# Nanobody changes against a helix-turn-helix domain protein

The target was the helix-turn-helix type 11 domain-containing protein from Eubacteriales Family XIII. Incertae Sedis.

Target sequence: MIEELIKKFNLSSREIVLVNMLDNATKEHPVTREDIMRTFSVCDRTGRGMIEDLREKGVRVNGTSKDKGYWLIRTQKELDCFLRDYLSKSNTMRRRAENMKYQGEDRQVNLFELL

Starting nanobody (VHH), numbered sequentially along the chain: QVQLVESGGGPVEAGGSLRLSCAASGRIPAIVNMAWFRQAPGKEREFLSVLMLVDGGTSIADSVKGRFTMSRDPAKITVYLQMNGLKPEDTAVYYCAALSRLDIPPGEYEEEVDDWGQGTQVTVSS

Predicted complex (target, then binder):
Amino acid sequence: MIEELIKKFNLSSREIVLVNMLDNATKEHPVTREDIMRTFSVCDRTGRGMIEDLREKGVRVNGTSKDKGYWLIRTQKELDCFLRDYLSKSNTMRRRAENMKYQGEDRQVNLFELL
Amino acid sequence: QVQLVESGGGPVEAGGSLRLSCAASGRIPAIVNMAWFRQAPGKEREFLSVLMLVDGGTSIADSVKGRFTMSRDPAKITVYLQMNGLKPEDTAVYYCAALSRLDIPPGEYEEEVDDWGQGTQVTVSS
């Protein structure tokens, strides 16, 4: 498994270690944010960024804000469930950004002019 | 927490061989390296070998190079120490160790151990 992931996704040496940790994990015993911070000697933000970098490359990493950490998605059902939640949050953020741009533009342009 | 259980120790005659095993359980995803140490009576704990779980790469201390080798079971988190040509000086308690930190400088492994096994006694008679 890990050798296929290395070739398919062009993983760095640190990403190879992280994927190996994730491959050994489960929902019940995940790779925690603290595990990543300790293993790689990084802050929480950098550690979370490492997970998002794997997802950017297409590695199927499970784990939401409600979970205690991360593990690999192993079934189509798990993937569908994760992506539904993940995309829903993205759509909500996009909708809120558009509201700030269009509704706030009318009102915020007035505020800038009053100043 | 990782629990480490050593086995395979015991009495052996000089020139003989033993194979130690260490099985890991618990928080397995936190482990990146496993190591062997030993402590002879009245002496400081001595690093013997480390194995990288990601690719099975090993490093071994000069004092035992050529006699001891470290390996792992590819299907599970179990590591081995094969000890050949045993000498009375090898009499010690042998410890398995788990490490969760990457990029540990040479000579600093002991300070960075996250979990220790209970140890297994090896006694080499002359």

All structures and binding effects described here were computed, and none was measured.

## 1. Mutant I28->V/R101->L/D114->E

I28->V/R101->L/D114->E greatly underperformed the starting design, the first baseline, in silico. Binder R101 had packed against target R38 and hydrogen-bonded to target S41, binder D114 had formed a salt bridge with R38, and binder I28 had grazed target N24. The mutant could not be placed reliably, and the effects of its changes could not be separated.

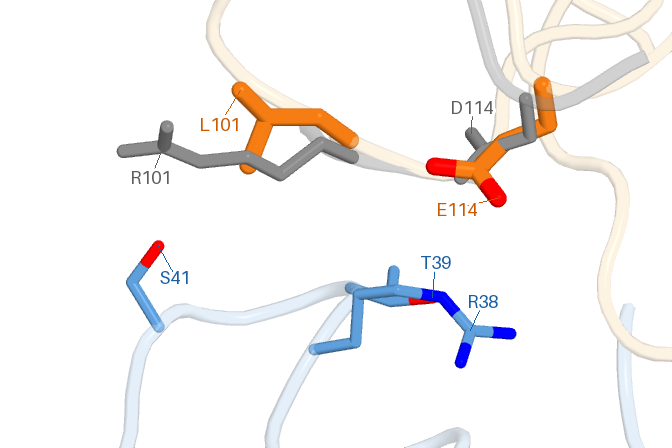
R101->L and D114->E beside target R38, T39 and S41, with old side chains gray, new ones orange and target residues blue. Each close-up shows one of several predicted models, with close polar atoms joined by dashes; the discussion ignores those that don't recur across predictions.

## 2. Mutant I28->T/A30->G/M52->N

In silico, I28->T/A30->G/M52->N underperformed the baseline by a wide margin. Binder I28 had only brushed target N24, binder A30 had brushed target D35 and T39, and binder M52 had no stable contact. These slight contacts did not explain the loss of a dependable pose; altered CDR1 or CDR2 shape was one possibility.

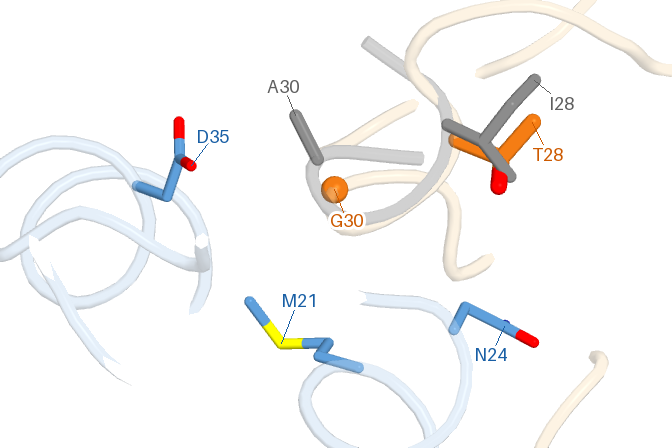
A30->G and I28->T with target M21, N24 and D35.

## 3. Mutant L53->W/L102->Y/E112->Y

The L53->W/L102->Y/E112->Y mutant underperformed in silico. In the baseline, binder L102 lay against target V17, T39 and F40, binder E112 paired with target R38, and binder L53 skimmed target N20. Introducing aromatic rings added bulk and removed a charge, but the pose was uncertain and no single change could be blamed.

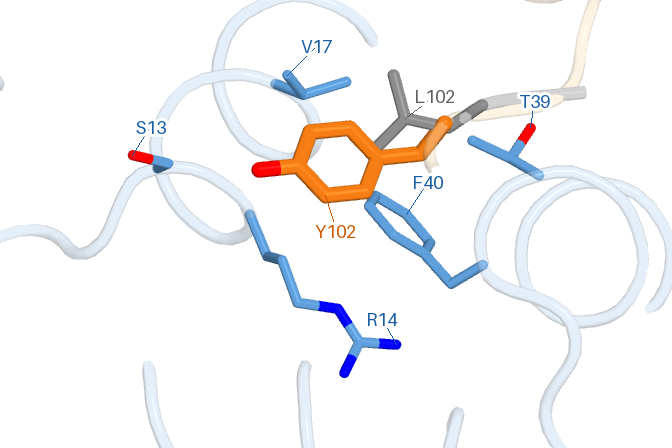
L102->Y among target S13, R14, V17, T39 and F40.

## 4. Mutant P29->Q/S100->G/L102->Y

P29->Q/S100->G/L102->Y outperformed the starting design in silico and became the baseline. In CDR1, binder P29 had rested on target N24 and A25. Glutamine also reached target H29, P30 and V31, hydrogen-bonding to the backbone of H29 and P30, as suits an amide beside a loop.

In CDR3, binder G100 and Y102 preserved the backbone hydrogen bonds to target T39, and the tyrosine added packing against target S13 and R14. Binder V32 shifted from target M21 to V17. This mutant alone did not show which change produced the gain.

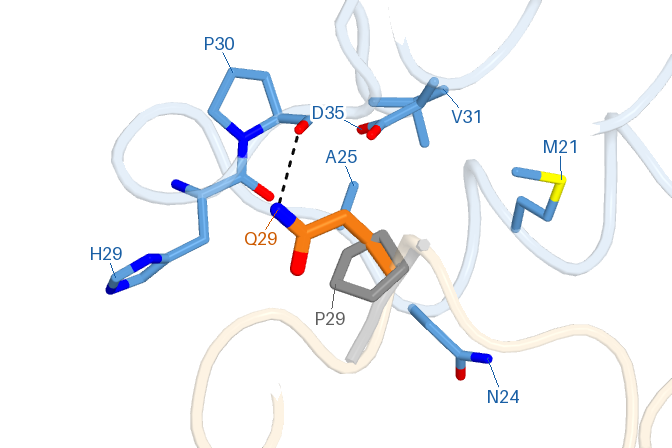
P29->Q with target N24, A25, H29, P30 and V31.

## 5. Mutant R101->Q

R101->Q underperformed the new baseline in silico. The binder's arginine had packed along target R38, whereas glutamine only grazed R38 and T39, and binder Y102 lost its contact with target S13. The shorter side chain probably offered too little packing surface.

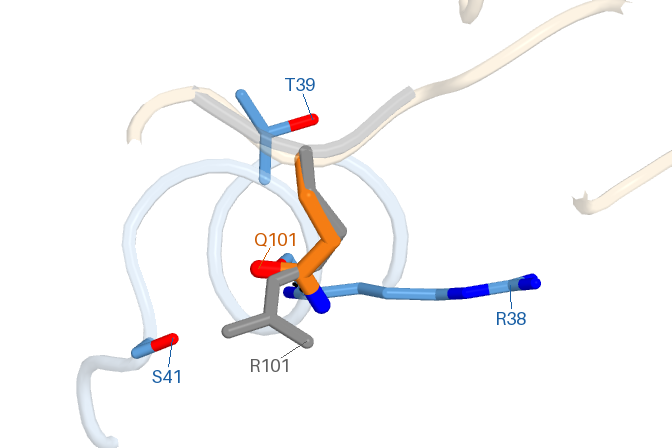
R101->Q near target R38, T39 and S41.

## 6. Mutant L53->Y

L53->Y performed about as well as the baseline in silico and was not retained. This CDR2 leucine had minimal contact with target N20, and tyrosine made no lasting contact, suggesting that the position contributed little directly.

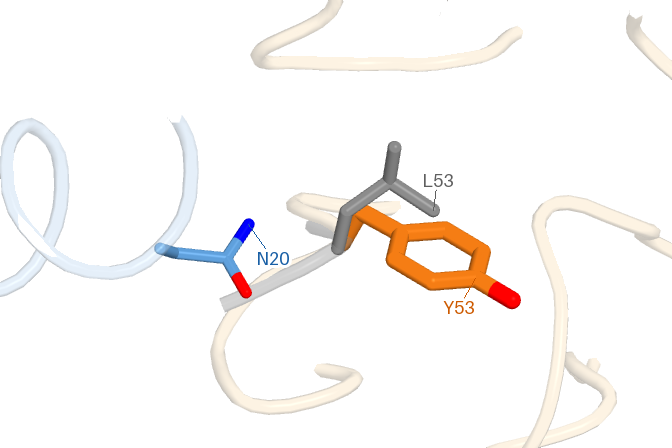
L53->Y and target N20.

## 7. Mutant D114->M

With D114->M, the nanobody outperformed the baseline in silico, and the change was carried forward. The CDR3 aspartate had formed a salt bridge with target R38, which methionine scarcely touched, so the contacts did not account for the gain. An exposed salt bridge can be worth little once the cost of displacing water is paid, which may have applied here.

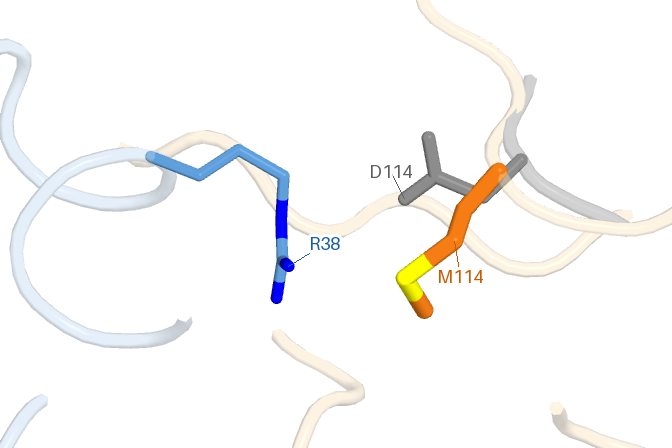
D114->M beside target R38.

## 8. Mutant Q29->P

The reversion Q29->P underperformed heavily in silico. Proline still met target A25, P30 and V31 but lost the packing on N24 and H29 and the hydrogen bonds to the target backbone. Binder V32 also left target V17. Because proline cannot donate a hydrogen bond, the result suggested that glutamine's amide and reach helped anchor CDR1.

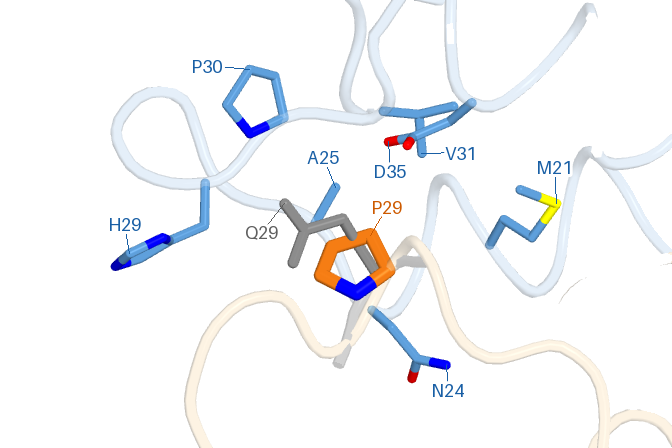
Q29->P with target N24, A25, H29, P30 and V31.

## 9. Mutant G56->L

In silico, G56->L outperformed the baseline and replaced it. The CDR2 glycine had made no persistent contact, while leucine lightly touched S13, I16 and V17 on a target helix. A nonpolar side chain plausibly suited the hydrophobic I16 and V17, although such light contact left this explanation tentative.

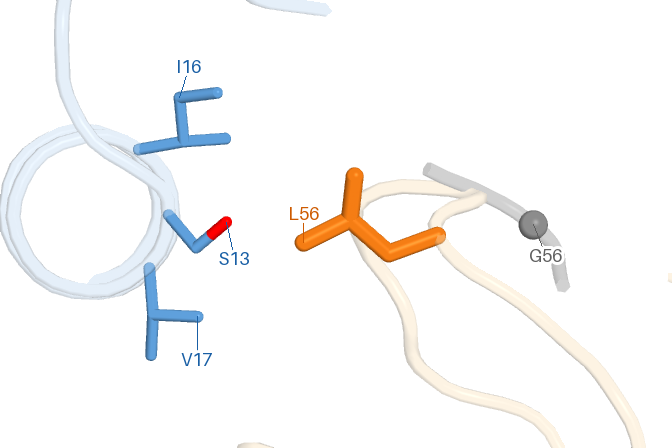
G56->L near target S13, I16 and V17, with the old binder laid onto the new pose.

## 10. Mutant Y102->N

Y102->N strongly underperformed the baseline in silico. The binder's tyrosine had spanned target S13, R14, V17, T39 and F40 while its backbone bonded to that of T39. With asparagine, no reliable pose remained. A small polar side chain was probably unable to cover this partly hydrophobic patch.

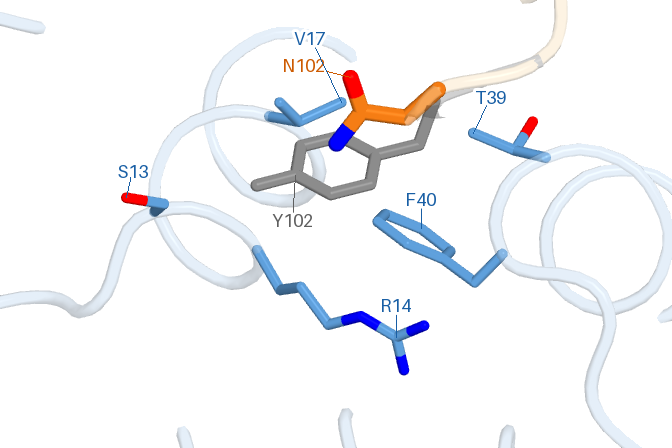
Y102->N among target S13, R14, V17, T39 and F40.

## 11. Mutant R27->E/G100->Y/Y102->W

The combination R27->E/G100->Y/Y102->W underperformed by a large margin in silico. It reversed the charge of binder R27, the salt-bridge partner of target D35, and enlarged the CDR3 residues whose backbones bonded to target T39. Repulsion and crowding were both plausible, but the changes came together and yielded no trustworthy pose.

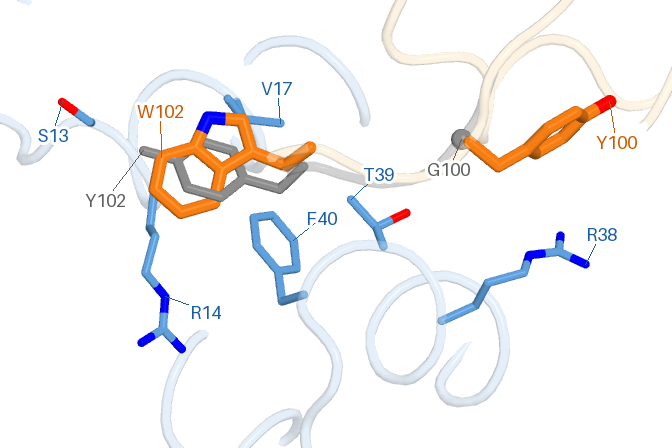
Y102->W and G100->Y with target S13, R14, V17, R38, T39 and F40.

## 12. Mutant Y102->F

Y102->F roughly matched the baseline in silico, and tyrosine was kept. Phenylalanine reproduced the packing and the backbone hydrogen bond to target T39, although binder R101 no longer packed against target R38. The ring therefore appeared to matter more than its hydroxyl.

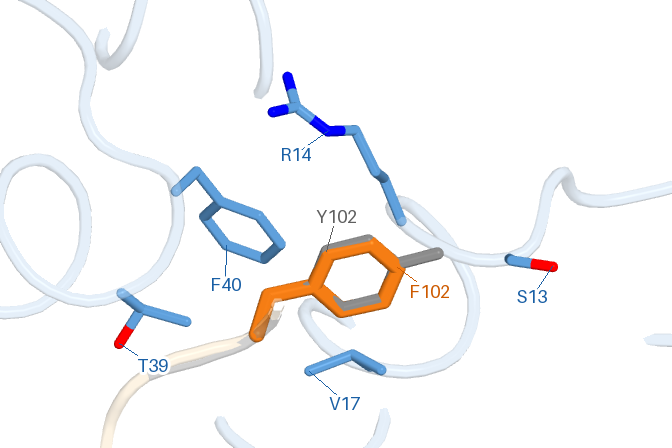
Y102->F among target S13, R14, V17, T39 and F40.

## 13. Mutant G100->H

The G100->H mutant underperformed in silico. Both residues made the backbone hydrogen bond to target T39, so the contacts offered no explanation. Histidine's bulk or reduced backbone freedom may have fitted this part of CDR3 less well.

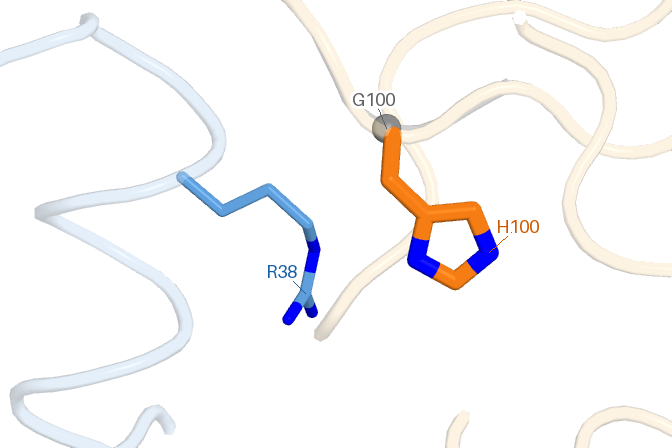
G100->H beside target R38.

## 14. Mutant Q29->P/A30->Y/Y102->E

Q29->P/A30->Y/Y102->E underperformed the baseline severely in silico, and its placement was unresolved. Q29->P had already been costly alone. In addition, tyrosine replaced an alanine that skimmed target M21, D35 and R38, and a charge replaced the ring covering target V17 and F40. Their separate contributions were unknown.

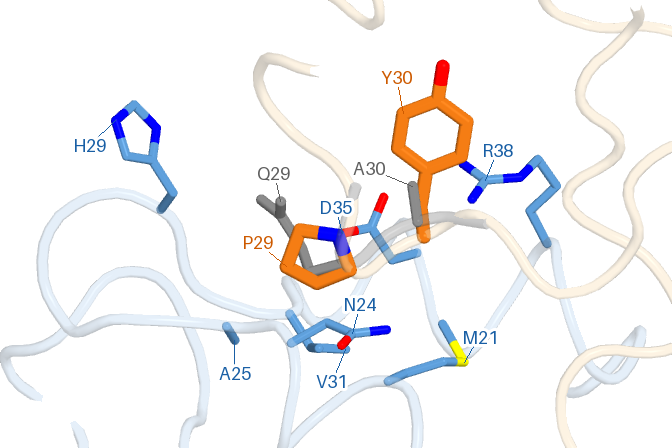
Q29->P and A30->Y near target M21, N24, A25, H29, D35 and R38, with the mutant laid onto the earlier design's pose.

## 15. Mutant R27->Y/L53->D/R101->I

In silico, R27->Y/L53->D/R101->I greatly underperformed the baseline. It removed the binder arginine paired with target D35 and the one engaging target R38 and S41, and introduced a charge near target N20. No dependable pose emerged, and the loss could not be assigned to one change.

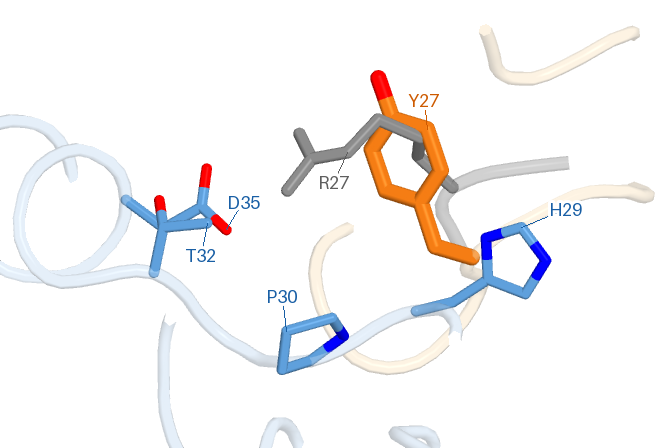
R27->Y near target H29, P30, T32 and D35, with the mutant laid onto the earlier design's pose.

## 16. Mutant R101->N

R101->N underperformed the baseline in silico. Binder R101 had packed against target R38 and hydrogen-bonded to target S41; asparagine instead bonded to the backbone of R38. As with glutamine, a shorter amide apparently could not replace arginine's reach.

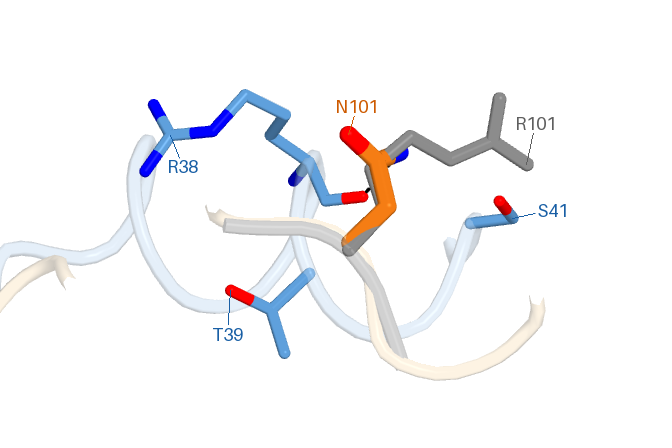
R101->N near target R38, T39 and S41.

## Final design

The best design was mutant 9, which carried P29->Q/G56->L/S100->G/L102->Y/D114->M. It far outperformed the starting nanobody in silico, and its interface was predicted with confidence.

Final sequence: QVQLVESGGGPVEAGGSLRLSCAASGRIQAIVNMAWFRQAPGKEREFLSVLMLVDLGTSIADSVKGRFTMSRDPAKITVYLQMNGLKPEDTAVYYCAALGRYDIPPGEYEEEVMDWGQGTQVTVSS

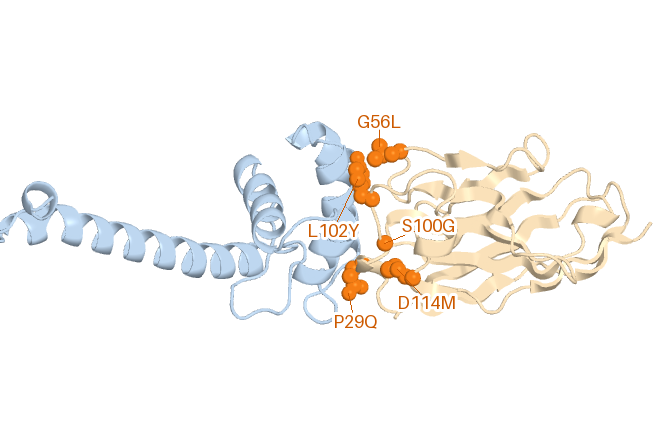
The whole final complex, with the target pale blue, the binder pale orange and side chains that differ from the start as orange spheres.

## What the target wants from a binder

The predictions favored two main anchors: glutamine at binder position 29, bonding to the backbone of target H29 and P30, and tyrosine or phenylalanine at binder position 102, covering the patch around target V17 and F40. In CDR3 they also preferred the long arginine at 101, against target R38 and S41, and glycine over histidine at 100, where the backbone met target T39.

Binder R27 paired with target D35, while binder I28, V32 and V54 packed along the target helix from I16 to N24, although none was changed alone. At the binder's edges, leucine at 56 and methionine at 114 improved predicted binding, the latter despite a lost salt bridge.

The predictions disfavored proline at binder position 29, asparagine at 102 and shorter amides at 101. Replacing R27 or placing tryptophan or glutamate at 102 fared poorly only alongside other changes, so the case for avoiding those was less certain.